User: I have a minibinder designed against an archaeal ferritin. How does it sit on its target?

Target sequence: MKPGKKTGELMNVQVTQEFLAAYKYFGMAAYFDSQSLQGFAHWMKVQAKEELSHAMKFYEHLHDRGSTVSLGSIEKQETNFASALAAVQEALAHEQRVTILINAIAEASEQEKDYPSRNFIGWFIAEQVEEESSAYLLIEQVKMVGESKPSLLMLDRKLAKRE

Starting design: SKERREFAERTLALIAKAVKRGFISKEYVLSDVLFKLLEKYWARIENIDEGIEEMAAILEKHGLKVDPERIRRNYEERLARQ

Folding the sequences together gives this model.
């Protein structure tokens, strides 16, 4: 059974939005590499890969439901930030915007009684809780160590261990 | 701090709303979501039991009653498997 009209449209847009999320995290990784903070860059690259897997989850759901995925354009993403704190604050702000999009899909699925999509989107609702919490923790860690390069290098070593 | 409490309030309110509307199950929240929050967000709290009580109180405030002892037992069981 195909998705509800609005639900299907929003999920299709979300495929591109998840690729955009990956692209944004790669932009942050480029920033941190330019600052010789390779642990921070690694953390962002791991996150970017997770966003790619999120895009594939939406893609596969739409395909399994008999929809043809249509890809939109992805705008340029920033690779320069005012500071390490500014970059990680943008990561949280981005995750909060994605949460809004996920909730909109959830709302459409309920209104259209698209129960397979309603069940599917539950995973993303829970995932966004984790994504926002991870970004928030990173902000708190940067605030705790401070913006000096020696202080950031201490945190950088810890972040390099993210699997 | 005030910022931490505000973030926790927002996050747990969203979870409670999602459960009440049936988007995610209470069982999934207990088995996975709360463990990840405790591991990442509350892991640095000096007293984990106080963190669990706070978490349960906020969830209940937003309409999702969860037994703090079930939260703690699940947390300890998940840690033992790691």

Expert: The structures and the effects on binding described here are all computed, not measured. The binder lays its first two helices and their connecting loop across a helical face of the ferritin. On helix 1, Phe7 lies against target Tyr136, Arg10 pairs with target Glu132, and Arg21 pairs with target Glu107 and Glu110. The loop places Phe23 beside target Ile121 and Ile125. The binder's Thr11, Ile15 and Leu37 gather around target Val129, while Lys36 and Lys40 on helix 2 form salt bridges with target Glu130.

Each mutant is compared with the parent sequence, meaning the best design up to that point, and a change is kept only if it improves on that.

User: What does F23L do?

Expert: It gives a large predicted loss. The loop's phenylalanine touches target Ala106, Glu110, Arg118, Ile121 and Ile125, whereas the leucine mutant has no reliable placement. Leucine is also hydrophobic, so the size or flat shape of the ring probably matters.

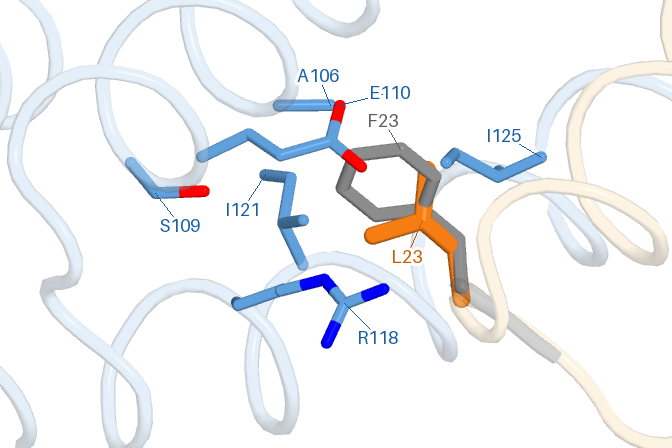
F23L is shown with the old side chain in gray, the new one in orange, and target residues including Ala106, Arg118, Ile121 and Ile125 in blue. The close-ups each come from a single predicted structure, whose polar contacts are dashed; the description keeps to bonds found in a majority of the models.

User: How about R10L, in helix 1?

Expert: Predicted affinity falls sharply. Leucine cannot replace the arginine's salt bridge to target Glu132, and the model no longer settles on a bound arrangement. That charge pair may help hold the helix in position.

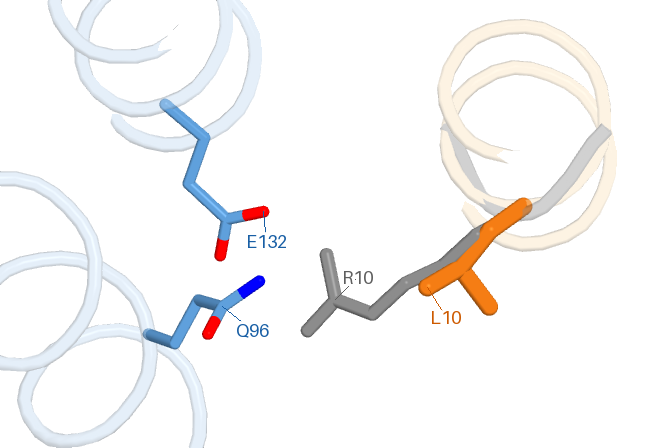
R10L is laid onto the parent's pose beside target Gln96 and Glu132.

User: And F7R?

Expert: This mutant is expected to be a much weaker binder. Phe7 rests against target Glu132, Ser133 and Tyr136, but with arginine the docking becomes uncertain. A flexible, charged chain seems a poor substitute for a ring beside the tyrosine.

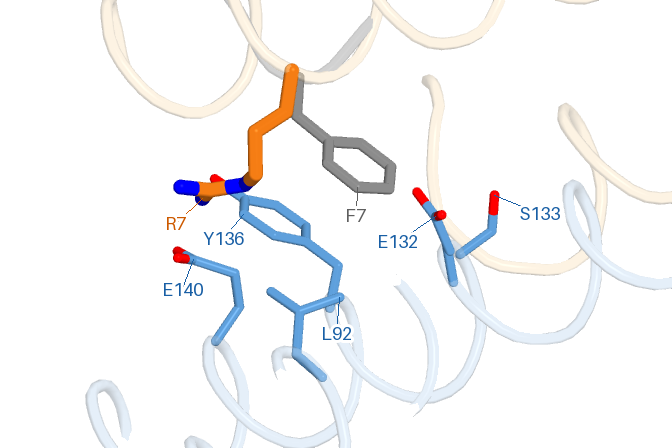
F7R is overlaid on the parent's pose near target Leu92, Glu132, Ser133 and Tyr136.

User: What happens with R4E?

Expert: It is less likely to bind, by the model. Arg4, early in helix 1, has a backbone hydrogen bond with target Tyr136, and the mutant cannot be placed with confidence. That bond alone does not explain the result, though adding negative charge near an acidic surface may contribute.

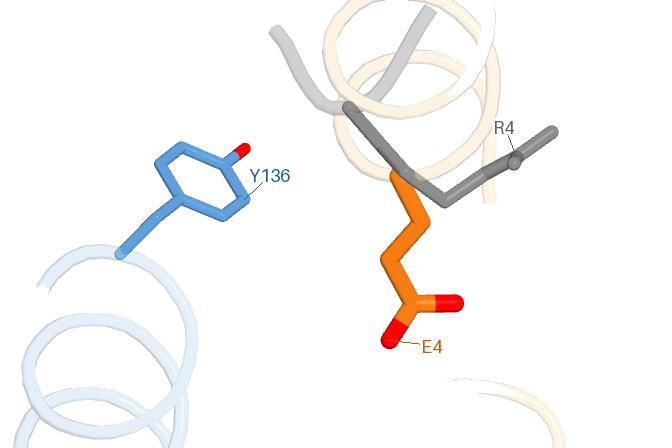
R4E appears next to target Tyr136.

User: What about R21K?

Expert: Predicted affinity is essentially unchanged, so the parent sequence stays. Lysine keeps the salt bridge to target Glu110 and the backbone hydrogen bond with Arg118. The bridge to Glu107 goes, as does binder Gly22's hydrogen bond with Arg118, suggesting that both are dispensable while the positive charge remains.

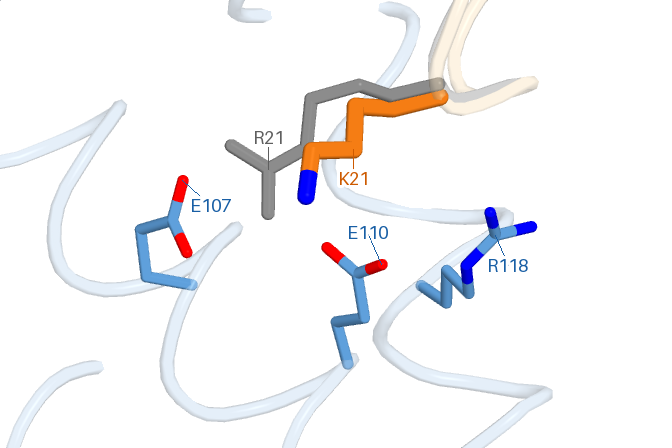
R21K is drawn with target Glu107, Glu110 and Arg118.

User: How does A18D fare?

Expert: The predicted loss is large. Ala18, on helix 1, only grazes target Ile125, and aspartate leaves the binder without a dependable pose. The likely cost is pushing a charge that prefers water against a hydrophobic side chain.

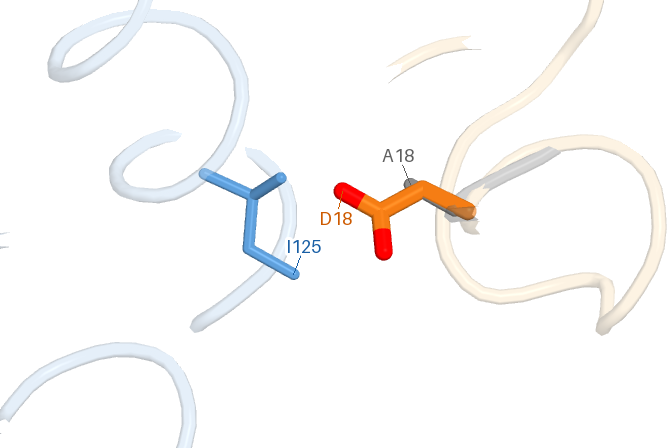
A18D is superimposed on the parent's pose beside target Ile125.

User: What does the model make of T11K?

Expert: It expects a weaker binder. Lysine retains threonine's contact with target Val129 and adds a salt bridge to Glu132. However, binder Arg10 loses its own bridge to that glutamate, and binder Tyr28 comes away from target Ala126. The new charge appears to compete for a partner that is already taken.

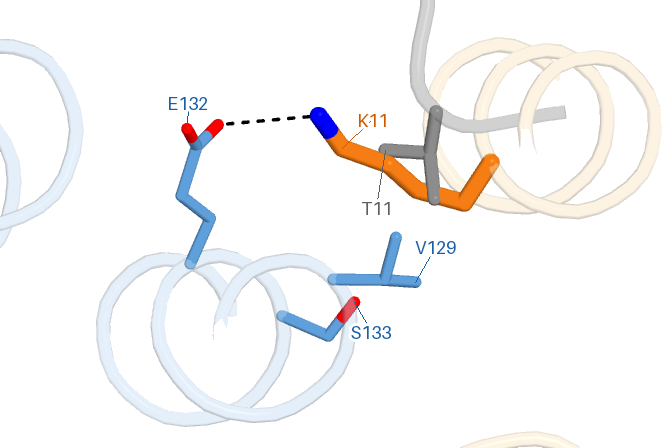
T11K is shown among target Val129, Glu132 and Ser133.

User: And V33L, in helix 2?

Expert: Predicted affinity rises sharply, and this mutant becomes the parent sequence. Valine hardly reaches target Ala126 and Val129, while the longer leucine sits against Val129. Better filling of this hydrophobic patch plausibly outweighs the costs: binder Thr11 loosens from Val129, binder Asp32 nears the like-charged target Glu130, and binder Lys40 gives up its packing against Glu130 and its hydrogen bond to target Ser134.

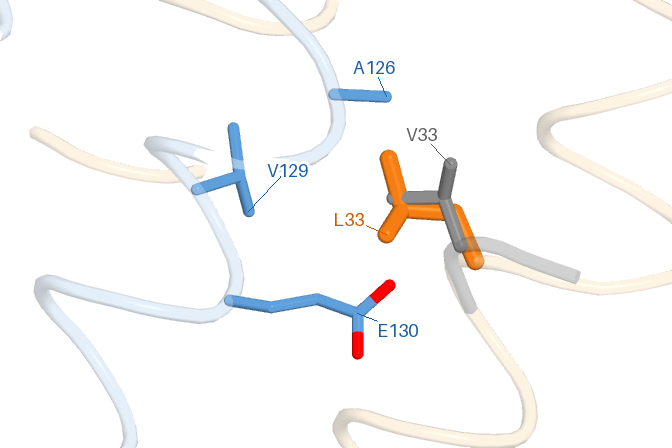
V33L appears with target Ala126, Val129 and Glu130.

User: What is the effect of T11Q?

Expert: It brings a predicted loss. Threonine now only brushes target Val129 and Ser133, and glutamine reaches in to hydrogen-bond with the Val129 backbone. Despite some added contacts elsewhere, binder Leu33 loses Val129 and binder Arg10 loses its bridge to target Glu132. As with lysine, a long side chain here seems to disturb its neighbors.

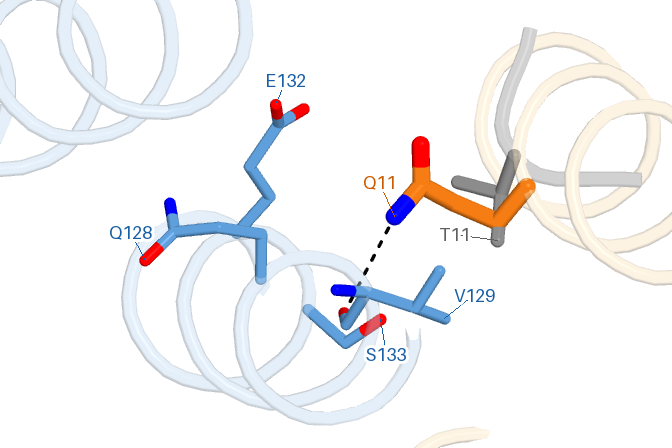
T11Q is drawn beside target Gln128, Val129, Glu132 and Ser133.

User: What about E77A, in helix 4?

Expert: By the model, it is far less likely to bind. Neither residue has a steady contact with the target, and binder Lys40 even regains its hydrogen bond to target Ser134. The contacts do not explain this, though an effect on the binder's own fold is possible.

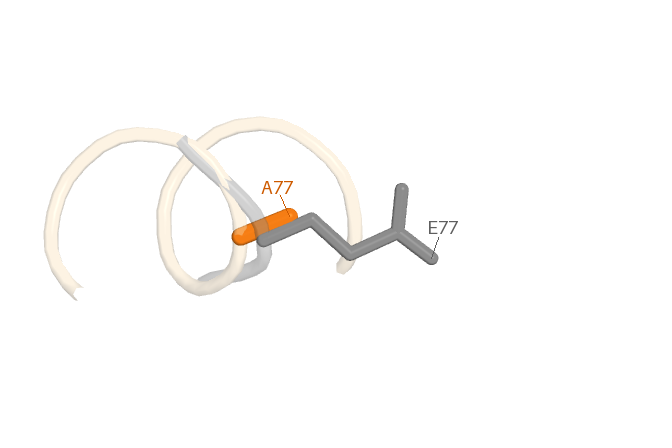
E77A is shown with no target residue near enough to draw.

User: How does Y41F compare?

Expert: Predicted affinity falls. In this parent, Tyr41 on helix 2 hydrogen-bonds to target Glu130 and lies against Glu130, Ser133 and Ser134. Phenylalanine lacks the hydroxyl and meets Ser133 and Tyr136 instead, while binder Lys40 gains contacts nearby. The hydroxyl may help position this part of the helix.

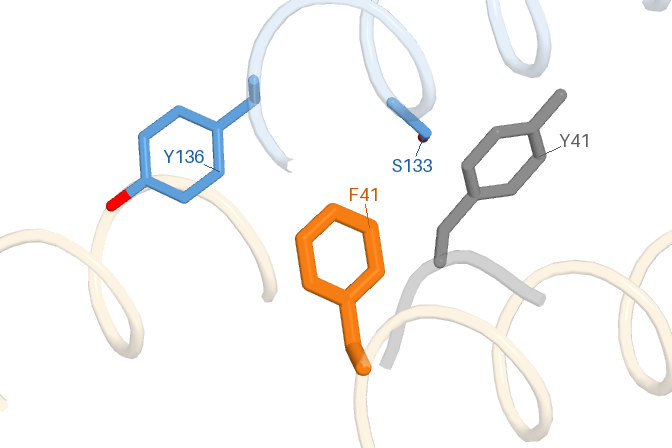
Y41F is shown near target Ser133 and Tyr136, with the parent laid onto the mutant's pose.

User: And K36R?

Expert: The result is a large predicted loss. Both side chains extend from helix 2 to touch target Glu130 and form a salt bridge with it, and binder Arg44 adds a contact with target Leu137. Nothing in those contacts accounts for the drop, but preserving the charge is evidently not enough.

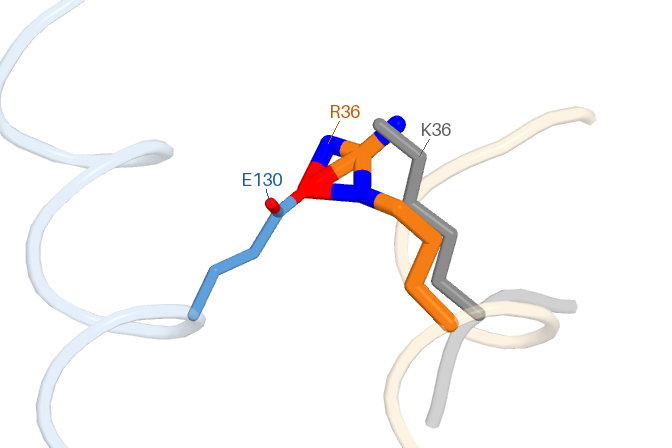
K36R appears beside target Glu130.

User: What happens with F7A?

Expert: A much weaker binder is expected. Removing the ring takes away the surface that meets target Glu132, Ser133 and Tyr136, and no convincing complex emerges. A methyl group is presumably too small to cover that patch.

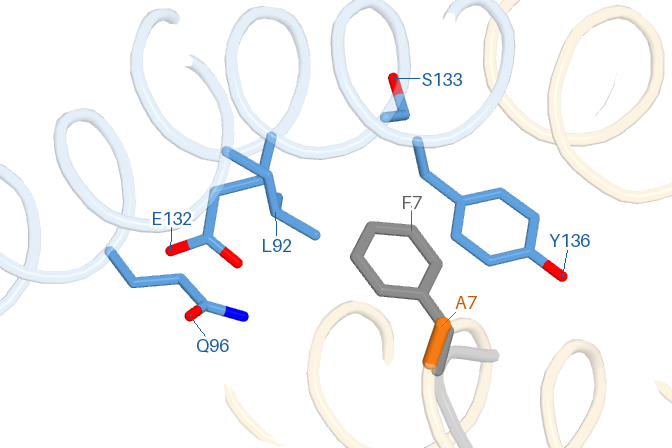
F7A is drawn with target Leu92, Glu132, Ser133 and Tyr136.

User: What does F7R do with Leu33 present?

Expert: Predicted affinity again falls steeply. The phenylalanine's contacts with target Glu132, Ser133 and Tyr136 give way to an uncertain pose. Since neither small alanine nor long arginine substitutes, the site probably needs hydrophobic bulk.

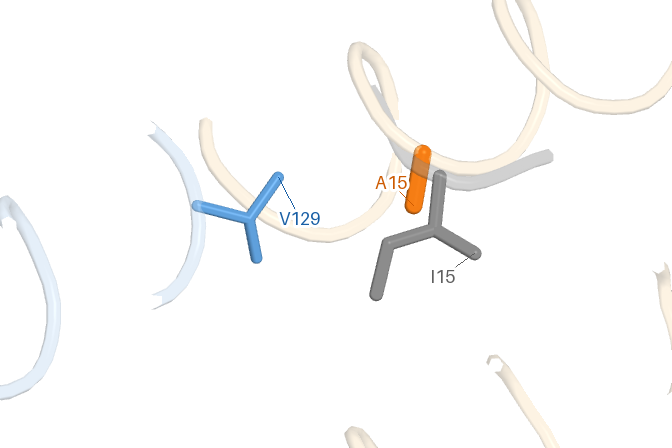
I15A is shown beside target Val129.

User: Before relying on that comparison, how does I15A fare?

Expert: It too is far less likely to bind, by the model. Ile15 reaches from helix 1 to target Val129, and the alanine mutant has no trustworthy placement. Shortening it probably opens a gap in the hydrophobic cluster. As for F7R on this same parent, its large predicted loss means Phe7 stays as well.

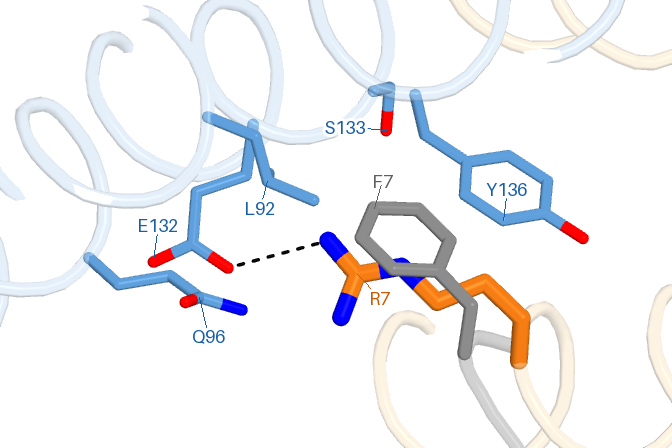
F7R appears near target Leu92, Glu132, Ser133 and Tyr136.

User: How about T11A?

Expert: It gives a predicted gain and joins V33L in the parent sequence. Threonine skims target Val129 and Ser133, and alanine skims only Val129. Around it, binder Phe7 trades target Glu132 and Ser133 for Leu92, binder Arg4 leans on target Tyr136 in place of hydrogen-bonding to it, and binder Lys40 meets Ser133. Given the lysine and glutamine results, a small residue here seems to let its neighbors settle.

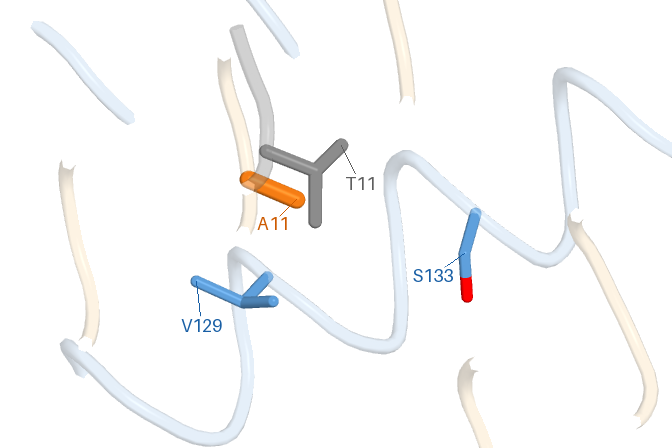
T11A is drawn with target Val129 and Ser133.

User: What does L30A do?

Expert: It is expected to be a far weaker binder. Neither residue at this helix 2 position touches the target consistently, and binder Arg4 actually gains a salt bridge to target Glu140. The interface offers no clear explanation, but leucine may support the binder's own core.

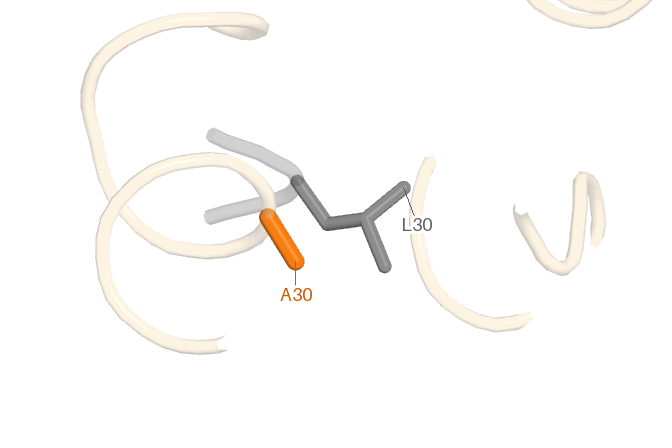
L30A is shown with no target residue within drawing range.

User: And Y41F with Ala11 present?

Expert: The predicted loss is large. Both rings contact target Ser133 and Tyr136. Farther off, binder Phe7 leaves target Leu92 and binder Glu3 loses its salt bridge to target Lys143, while binder Arg4 gains one to target Glu140. This parent's tyrosine has no hydrogen bond to Glu130, so that bond cannot explain both Y41F results; a broader shift in seating might.

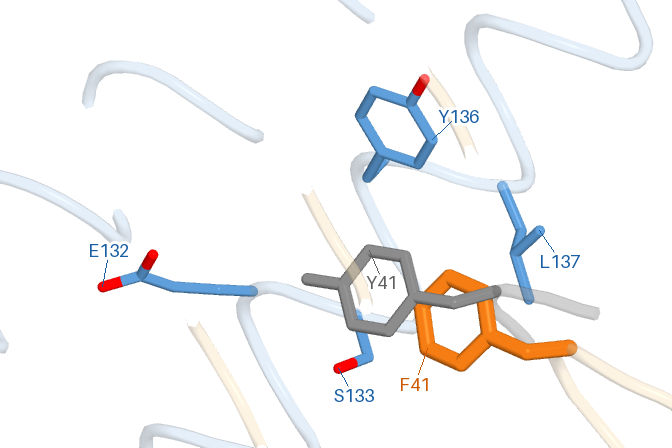
Y41F appears among target Glu132, Ser133, Tyr136 and Leu137.

User: Which design comes out best overall?

Expert: The one carrying V33L and T11A. Its interface is confidently modelled, and it is expected to be a much stronger binder than the starting design.

Final sequence: SKERREFAERALALIAKAVKRGFISKEYVLSDLLFKLLEKYWARIENIDEGIEEMAAILEKHGLKVDPERIRRNYEERLARQ

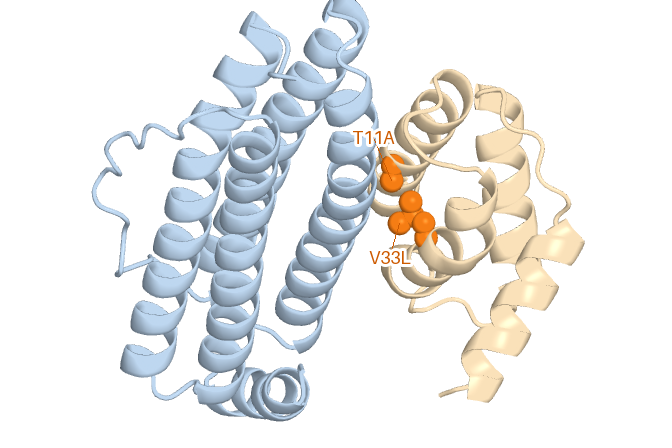
The whole complex shows the target in pale blue and the binder in pale orange, with Ala11 and Leu33 as orange spheres.

User: What does this target want from a binder?

Expert: The predictions favor hydrophobic cover around target Val129, supplied by binder Ile15, Leu33 and Leu37, with a small residue at position 11. They also favor aromatic rings on either side: Phe23 by target Ile121 and Ile125, Phe7 by target Leu92 and Tyr136, and Tyr41, with its hydroxyl, by target Ser133 and Tyr136.

Positive side chains suit the target's glutamates: Arg10 for Glu132, lysine rather than arginine at 36 for Glu130, and either one at 21 for Glu110.

The predictions disfavor acidic replacements at binder positions 4 and 18, long side chains at 11, and trimming Phe7, Ile15 or Phe23. They also favor keeping Leu30 and Glu77, even though neither has a steady contact with the target.